# A nanobody against methylated-DNA--[protein]-cysteine S-methyltransferase

The surface our nanobody covers is made of two helical stretches and the loop between them, with small and hydrophobic side chains in the middle and charged ones around the rim. It belongs to methylated-DNA--[protein]-cysteine S-methyltransferase, a DNA repair protein. All the structures and binding effects we will look at come from computation, and none from experiment.

Here is the target: MQKRKKNLRMRTQGEFSKRRITSFEQKVYEAVKSIPRGETRTYKQIAQAIGRPNAFRAVGTALGKNPDLKKIPCHRVVRSDGKVGGYRFGEKRKRKLLLGEGAVPRED

And here is the starting nanobody: QVQLQESGGGLVQAGGSLRLSCAASGSISRFYSYTWYRQAPGKQREWVATMFNNGPAFYASSVEGRFTLSRDNAKNTVYLQMNSLKPEDTAVYYCNLSQDDDEYWGQGTQVTVSS

Predicted structure:
């Protein structure tokens, strides 16, 4: 295990800015942060809302890189066919989160 | 059912300013997103700016720094302040409000920027 500068950066701000967020990713995360609890949006709806209507696969990729699962509720983004879609910790966990929020995902 | 009407367009010289209004027939406080699009003759509709309900506005690169999206929930109106206008901003501008599966469009207002 090699810890080059990790110990020095963990003390303050360095740990909280571990990677750079692109302009596209920032728009995606802000759109997702605005989804109310108990509601969902589709990947296509997110893409459309940020002016990139054809970029729904890229939306999925951005959500897979979600830097803060507590502040960015990416589990609220689902497929347009009603299926829950992918999630960092598995579709079963995503479905459980949605049900606990009162959202009714489509059964697979 | 919400009806939207854009106004505030017109003819303006390059470098000038216009403020577009999108007046709604009912409350706008419940929408997820508030968006402006534009369409020039013979071109596809182009995204201009979006504001999320509790978030900041985002802009197309072609208008960033010149256009400002805002809204007044008490007046049920969405605004687009357009400064430093260029001939390439000439288009019909459309207001779009979205929540869940509902999406509402206005009829559009013409903006013409002369050089």
């Amino acid at each position: 295990m090699q810890k080059r500068k990790k110990n020095l950066r963990m003390r303050t701000q360095g740990e909280f800015s571990k990677r750079r967020i692109t302009s596209f990713e920032q728009k995606v995360y802000e759109a997702v942060k605005s989804i109310p609890r108990g509601e969902t949006r589709t990947y296509k709806q997110i893409a459309q809302a940020i002016g990139r209507p054809n970029a729904f696969r890229a939306v999925g990729t951005a959500l897979g890189k979600n830097p803060d699962l507590k502040k960015i509720p990416c589990h609220r983004v689902v497929r347009s066919d009603g299926k829950v879609g992918g999630y960092r910790f598995g579709e079963k966990r995503k479905r459980k989160l949605l049900l606990g929020e009162g959202a009714v995902p489509r059964e697979d | 059912q919400v009806q939207l009407q854009e106004s505030g367009g017109g003819l303006v010289q390059a470098g000038g300013s216009l403020r577009l209004s999108c007046a709604a027939s009912g409350s706008i406080s419940r929408f997820y997103s508030y968006t402006w699009y534009r369409q020039a003759p013979g071109k596809q509709r182009e995204w201009v700016a979006t504001m999320f309900n509790n978030g900041p506005a985002f802009y197309a690169s072609s208008v960033e720094g010149r256009f400002t999206l805002s809204r007044d929930n008490a007046k049920n109106t969405v605004y687009l302040q357009m400064n430093s206008l260029k001939p390439e901003d000439t288009a019909v501008y459309y207001c779009n409000l979205s929540q869940d599966d509902d999406e509402y469009w206005g009829q559009g207002t013409q903006v013409t920027v002369s050089s």

We number residues sequentially along each chain, without an antibody numbering scheme. On the target, one helix supplies Lys27, Glu30, Ala31 and Ser34, the loop supplies Ile35, Glu39 and Arg41, and the other helix runs through Gln45 to Ile50.

At the start, the nanobody's Tyr32 in CDR1 lies between the first helix and the loop. Its CDR2 spans both helices, framework Trp47 rests on the target's Ile50 and Gly51, and Asp100 in CDR3 pairs with the target's Arg41. Each round makes replacements in the nanobody and is compared with the best design so far.

## Round 1: Phe58 to Tyr

We begin in CDR2 with Phe58 to Tyr, and predicted binding is far weaker. The phenylalanine lies against the target's Lys27 and Glu30, but with tyrosine the model cannot place the nanobody reliably. The only addition is a hydroxyl, which may be crowded or buried without a partner. We keep the starting design.

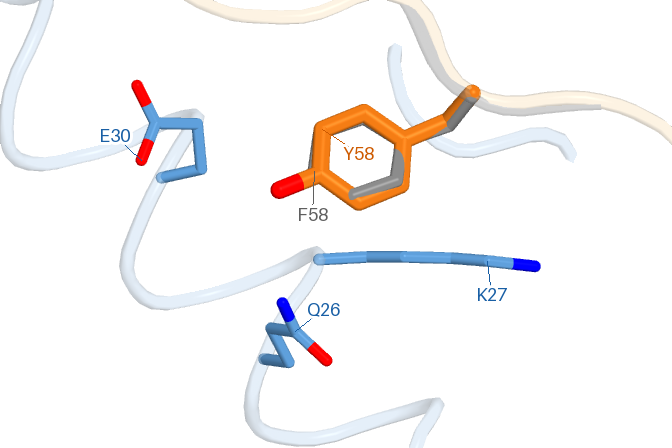
Phe58 to Tyr, laid onto the earlier pose near the target's Lys27 and Glu30, with the old side chain gray, the new one orange and target residues blue. The close-ups each come from a single predicted structure, whose polar contacts are dashed; a bond that most other predictions lack is treated as absent in the text.

## Round 2: Asn54 to Thr, Phe58 to Ile

With Asn54 to Thr and Phe58 to Ile, both in CDR2, the design ranks far better. Asn54 has no lasting contact, whereas threonine hydrogen-bonds to the target's Ser34, including through the backbone. Ile58 keeps the packing on the target's Lys27 and Glu30 and takes over the contact with Ile50 from the nanobody's Phe52. Next door, Tyr59 gains a backbone hydrogen bond to the target's Lys27.

Either the polar anchor or the branched hydrophobic side chain could be responsible. We carry both forward.

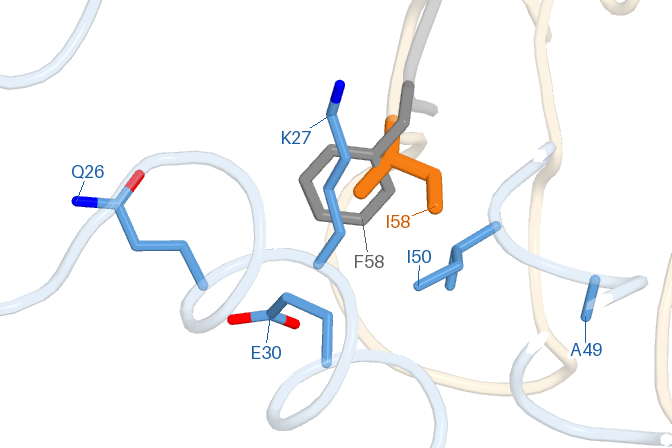
Phe58 to Ile, with the target's Lys27, Glu30 and Ile50.

## Round 3: Thr50 to Ile, Tyr59 to Ala

Taken together, Thr50 to Ile and Tyr59 to Ala are predicted to be very harmful. Thr50 hydrogen-bonds to the backbone of the target's Ala49, which an isoleucine side chain cannot do. Tyr59 holds the target's Lys27 through a backbone bond that alanine could in principle keep, though its ring may support the nanobody itself. With no dependable pose we cannot assign the blame, and both are dropped.

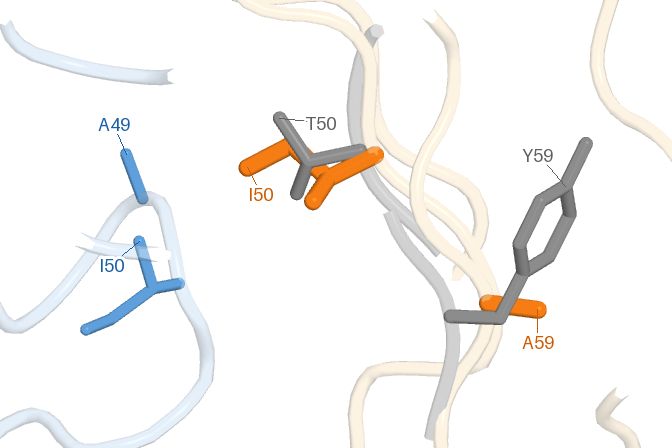
Thr50 to Ile and Tyr59 to Ala, laid onto the earlier pose by the target's Ala49 and Ile50.

## Round 4: Ile58 to Leu

Ile58 to Leu leaves predicted binding about the same. Leucine still lies on the target's Lys27 and Glu30 but misses Ile50. The nanobody's Phe52 also loses the target's Glu30, and Tyr59 loses its backbone bond. These contacts appear dispensable, but nothing is gained, so isoleucine stays.

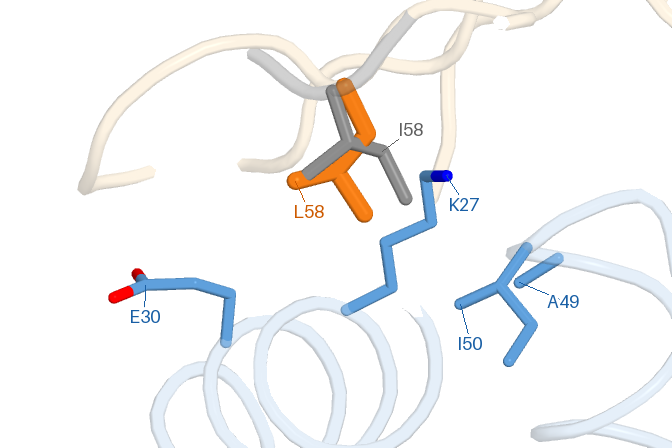
Ile58 to Leu beside the target's Lys27, Glu30 and Ile50.

## Round 5: Tyr32 to Trp

In CDR1, Tyr32 to Trp makes the nanobody more likely to bind, by the model. Tyrosine hydrogen-bonds to the backbone of the target's Ala31 and rests on Ser34, Ile35 and Arg41. Tryptophan gives up that bond and Ile35, but packs against the target's Ala31, Ser34, Arg41, Ile46 and Ala49, and hydrogen-bonds to Ser34.

The larger ring now bridges both helices. That plausibly outweighs the backbone bonds lost at the nanobody's Thr54 and Tyr59. Trp32 joins the best design so far.

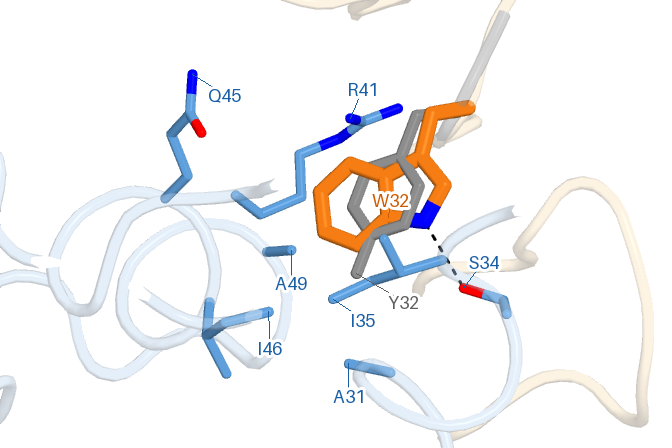
Tyr32 to Trp among the target's Ala31, Ser34, Arg41, Ile46 and Ala49.

## Round 6: Phe52 to Thr, Asp100 to Tyr

Next come Phe52 to Thr and Asp100 to Tyr, and the result ranks far worse, with no trustworthy pose. Phe52 covers the target's Glu30, Ala31, Ser34 and Ala49, more surface than threonine could reach. Tyrosine at 100, meanwhile, cannot form the salt bridge to the target's Arg41. Either loss could matter, and we keep neither replacement.

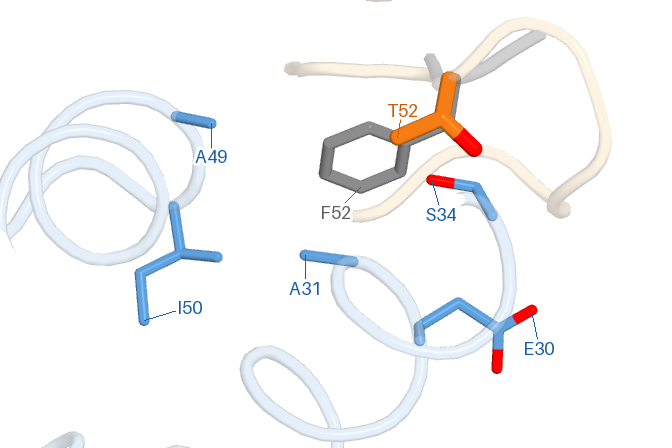
Phe52 to Thr, laid onto the earlier pose over the target's Ala31, Ser34 and Ala49.

## Round 7: Ile58 to Val, Asp100 to Gln

The pair Ile58 to Val and Asp100 to Gln is predicted to be harmless. Valine keeps the target's Lys27 and Glu30 and falls short of Ile50. Asp100 has a salt bridge to the target's Arg41 and a backbone bond to Gln45, but sits near the like-charged Glu39. Glutamine trades all this for a hydrogen bond to the backbone of the target's Thr40.

The nanobody's Gln99 and Glu103 also lose hydrogen bonds, while Trp32 gains contacts. So the salt bridge seems optional, perhaps because repulsion offsets it. Neither replacement is kept.

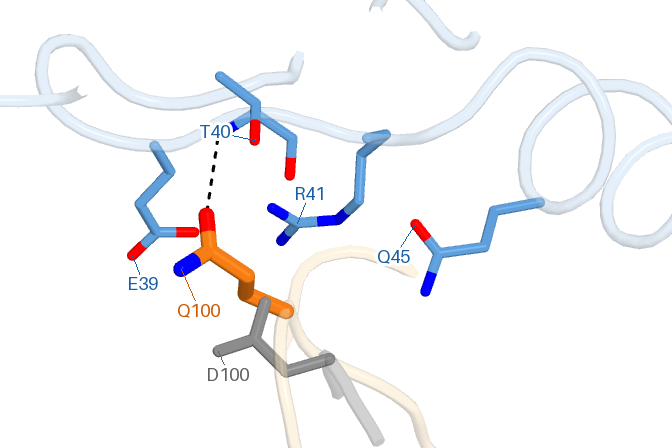
Asp100 to Gln near the target's Glu39, Thr40, Arg41 and Gln45.

## Round 8: Thr50 to Ala, Asp101 to Glu

Thr50 to Ala with Asp101 to Glu ranks about level. Alanine only grazes the target's Ala49, but the nanobody's Trp47 picks up a hydrogen bond to that residue's backbone, possibly compensating. Neither acid at 101 holds a contact, and Asp100 loses its salt bridge.

If Ile50 in the nanobody caused the trouble in round 3, bulk is a likelier reason than the missing hydroxyl. The best design so far stands.

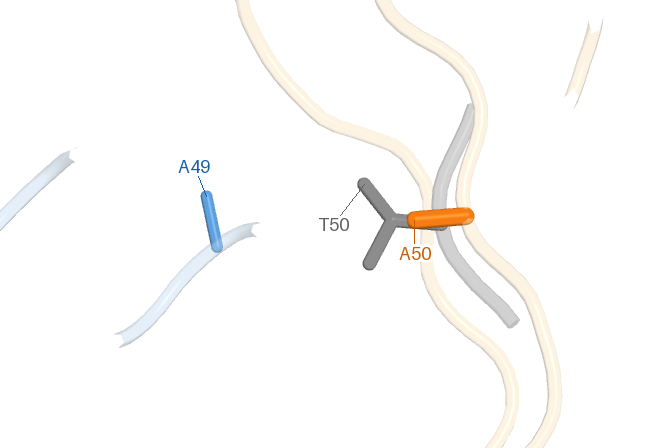
Thr50 to Ala beside the target's Ala49.

## Round 9: Ile58 to Glu, Glu103 to Ala

Ile58 to Glu and Glu103 to Ala are together expected to hurt badly, and the model finds no convincing arrangement. Glu58 would put a negative charge where isoleucine meets the target's Ile50 and the acidic Glu30. Ala103 removes a hydrogen bond to the target's Gln48, but that bond vanished harmlessly in rounds 7 and 8. Suspicion therefore falls on Glu58, and we discard both.

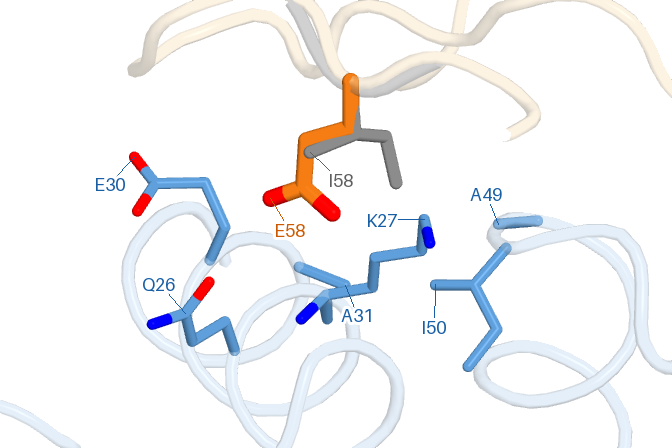
Ile58 to Glu, laid onto the earlier pose near the target's Lys27, Glu30 and Ile50.

## Round 10: Ile58 to Leu

Ile58 to Leu, now alongside Trp32, makes no real difference to predicted binding. Again leucine keeps the target's Lys27 and Glu30 without reaching Ile50, and the nanobody's Phe52 slips off Glu30. In CDR3, Gln99 gains a hydrogen bond to the target's Glu39. We stay with isoleucine.

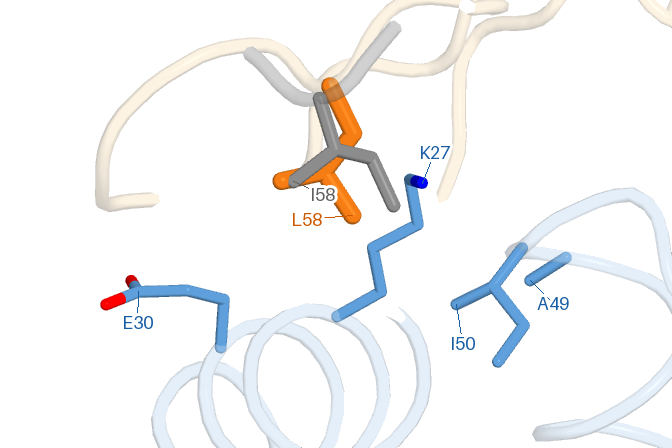
Ile58 to Leu, with the target's Lys27, Glu30, Ala49 and Ile50.

## Round 11: Phe52 to Ala, Tyr59 to His

After Phe52 to Ala and Tyr59 to His, the nanobody is far less likely to bind, by the model, and its placement is uncertain. Tyr59 only brushes the target's Lys27, whereas Phe52 covers the target's Ala31, Ser34 and Ala49. Leaving that patch bare is the likelier cause, though both positions have appeared in earlier losses. Neither replacement is kept.

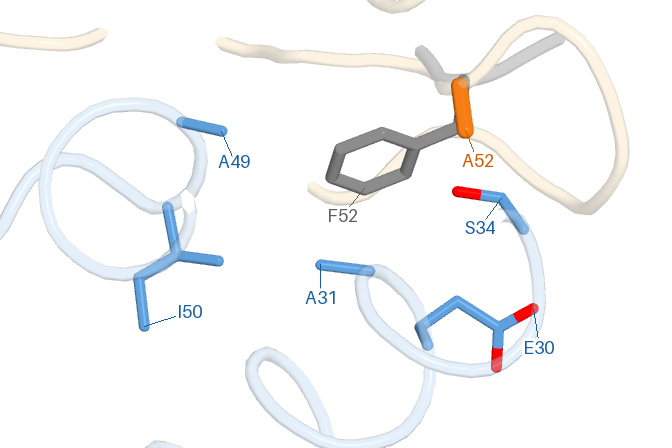
Phe52 to Ala, laid onto the earlier pose above the target's Ala31, Ser34 and Ala49.

## Round 12: Trp32 to Tyr, Gly55 to Val

Trp32 to Tyr combined with Gly55 to Val ranks far worse and gives no reliable pose. Tyrosine surrenders the reach to the target's Ile46 and Ala49, yet the round 2 design docks with it and differs from this one only at 55. That points to valine. Gly55 makes no steady contact with the target, so contacts don't explain this, but the CDR2 turn may need glycine's backbone freedom. Both are set aside.

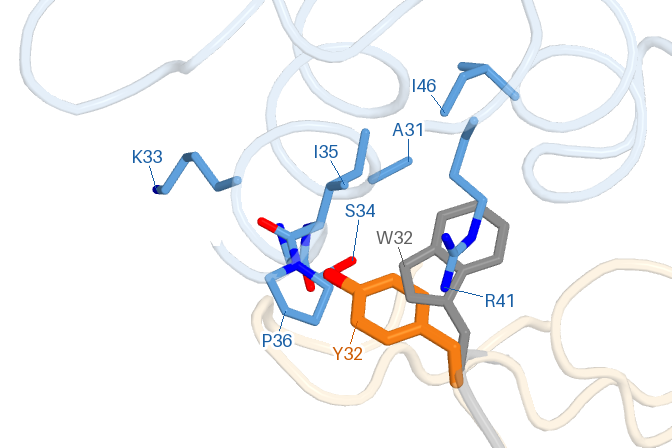
Trp32 to Tyr, laid onto the earlier pose by the target's Ala31, Ser34, Arg41 and Ile46.

## Round 13: Ile58 to Phe

With Ile58 to Phe, predicted binding is essentially unchanged. The ring lies on the target's Lys27 and Glu30 and leaves Ile50 to the nanobody's Phe52, while Trp32 swaps its hydrogen bond from the target's Ser34 to the Ala31 backbone.

This undoes half of round 2 at no evident cost, suggesting that Thr54 supplied much of that gain, although Trp32 has arrived since. Ile58 remains.

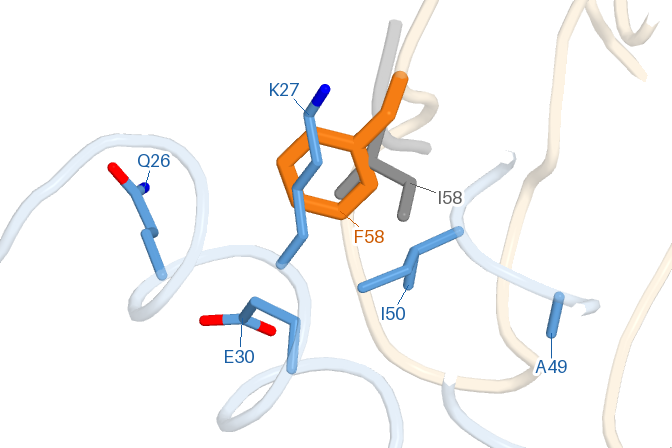
Ile58 to Phe next to the target's Lys27, Glu30 and Ile50.

## Round 14: Phe52 to His, Gln99 to Arg

The model expects Phe52 to His with Gln99 to Arg to hurt greatly, and it settles on no pose. Histidine offers a smaller, polar ring to the patch around the target's Ala31 and Ala49. Gln99 hydrogen-bonds to the target's Arg41, where another arginine could be repelled. Both explanations are plausible, and we take neither replacement forward.

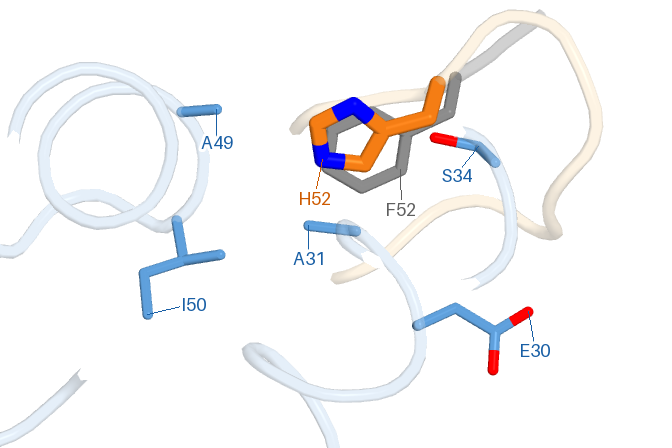
Phe52 to His, laid onto the earlier pose facing the target's Ala31, Ser34 and Ala49.

## Round 15: Pro56 to Ser, Asp100 to Gly

Pro56 to Ser and Asp100 to Gly yield stronger predicted binding. Proline simply rests on the target's Glu30, while serine's hydroxyl hydrogen-bonds to it. Glycine barely meets the target's Gln45, and sheds both the salt bridge to Arg41 and the repulsion from Glu39. The nanobody's Gln99 now bonds to that Glu39, and Thr54 packs on the target's Ser34.

The gain could come from the new hydroxyl, a freer CDR3, or both. This becomes the best design so far.

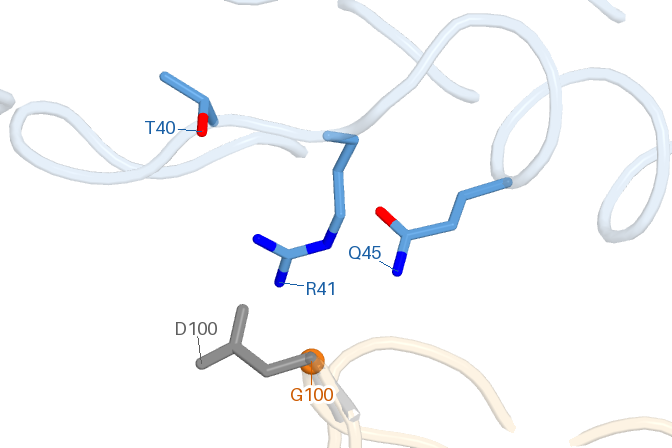
Asp100 to Gly near the target's Thr40, Arg41 and Gln45.

## Round 16: Phe52 to Ser

Phe52 to Ser, on its own, is predicted to be very harmful. The ring's packing on the target's Ala31, Ser34 and Ala49 is gone, and no credible pose remains. Here we finally isolate position 52. Those small target residues probably leave a hollow that needs a large hydrophobic side chain, which also fits the results with threonine, alanine and histidine. Phe52 stays.

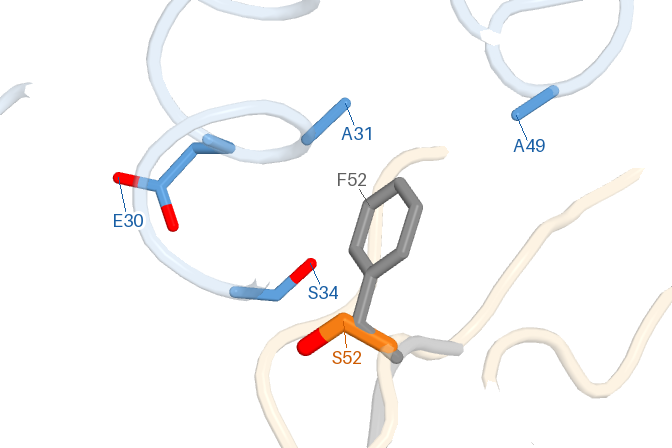
Phe52 to Ser, laid onto the earlier pose opposite the target's Ala31, Ser34 and Ala49.

## Round 17: Gly100 to Arg

Gly100 to Arg is expected neither to help nor to hurt. Where glycine hardly touches the target, arginine packs on its Glu39, forms a salt bridge there and makes a backbone bond to Gln45. But it also approaches the target's Arg41. This mirrors aspartate: either charge finds a partner and a repelling neighbour, which may cancel. We retain glycine.

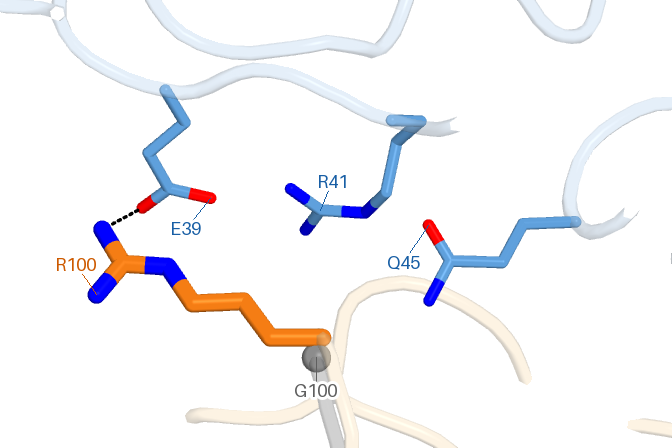
Gly100 to Arg among the target's Glu39, Arg41 and Gln45.

## Round 18: Ile58 to Val

Ile58 to Val, this time alone, ranks about the same. The shorter side chain holds the target's Lys27 and Glu30 and loses Ile50, again at no apparent cost. Isoleucine is kept.

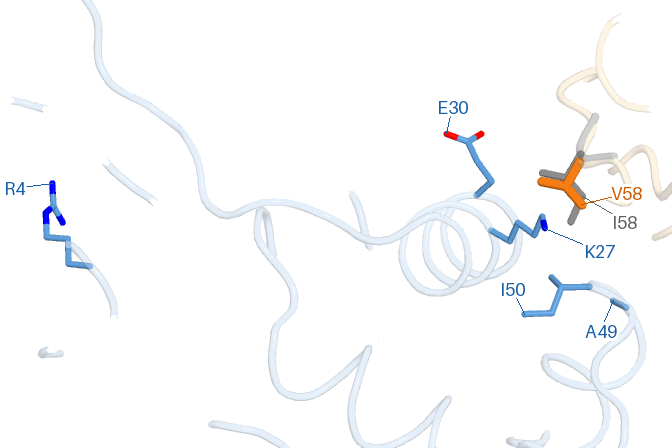
Ile58 to Val, with the target's Lys27, Glu30 and Ile50.

## What this target wants from a binder

The overall best is the round 15 design, which ranks far better than the start and has a confidently predicted interface. It carries Tyr32 to Trp, Asn54 to Thr, Pro56 to Ser, Phe58 to Ile and Asp100 to Gly.

Its sequence is: QVQLQESGGGLVQAGGSLRLSCAASGSISRFWSYTWYRQAPGKQREWVATMFNTGSAIYASSVEGRFTLSRDNAKNTVYLQMNSLKPEDTAVYYCNLSQGDDEYWGQGTQVTVSS

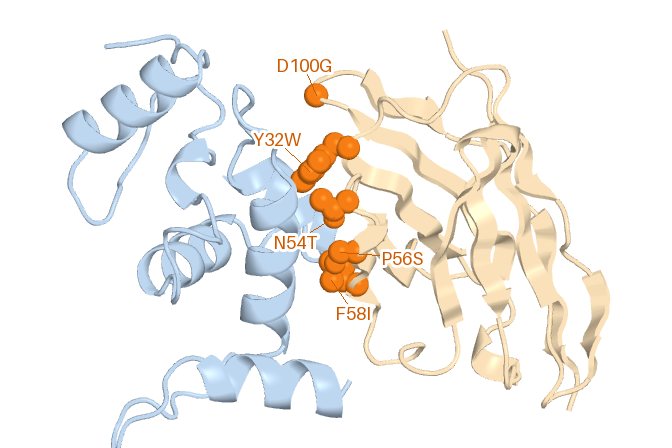
The final complex, with the target pale blue, the nanobody pale orange and the side chains that differ from the start as orange spheres.

The predictions favor large aromatic side chains at the centre: Trp32 spanning the target's helices, and Phe52 covering its Ala31, Ser34 and Ala49. At nanobody position 58 they favor a nonpolar side chain against the target's Lys27 and Glu30, and Ile, Leu, Val and Phe all serve. Framework Trp47, never varied, extends that packing to the target's Gly51.

Around this core, the favored designs place small hydroxyl side chains, with Thr54 at the target's Ser34 and Ser56 at its Glu30, though each arrived with another replacement. Nanobody position 50 accepts Thr or Ala. Facing the target's Glu39 and Arg41, neutral Gln99 can bond to both, and a charge at 100 brings no evident advantage.

The predictions argue against shrinking Phe52, putting tyrosine at 58 or putting valine in place of Gly55. With less certainty, they also disfavor an acid at 58 and extra bulk at 50.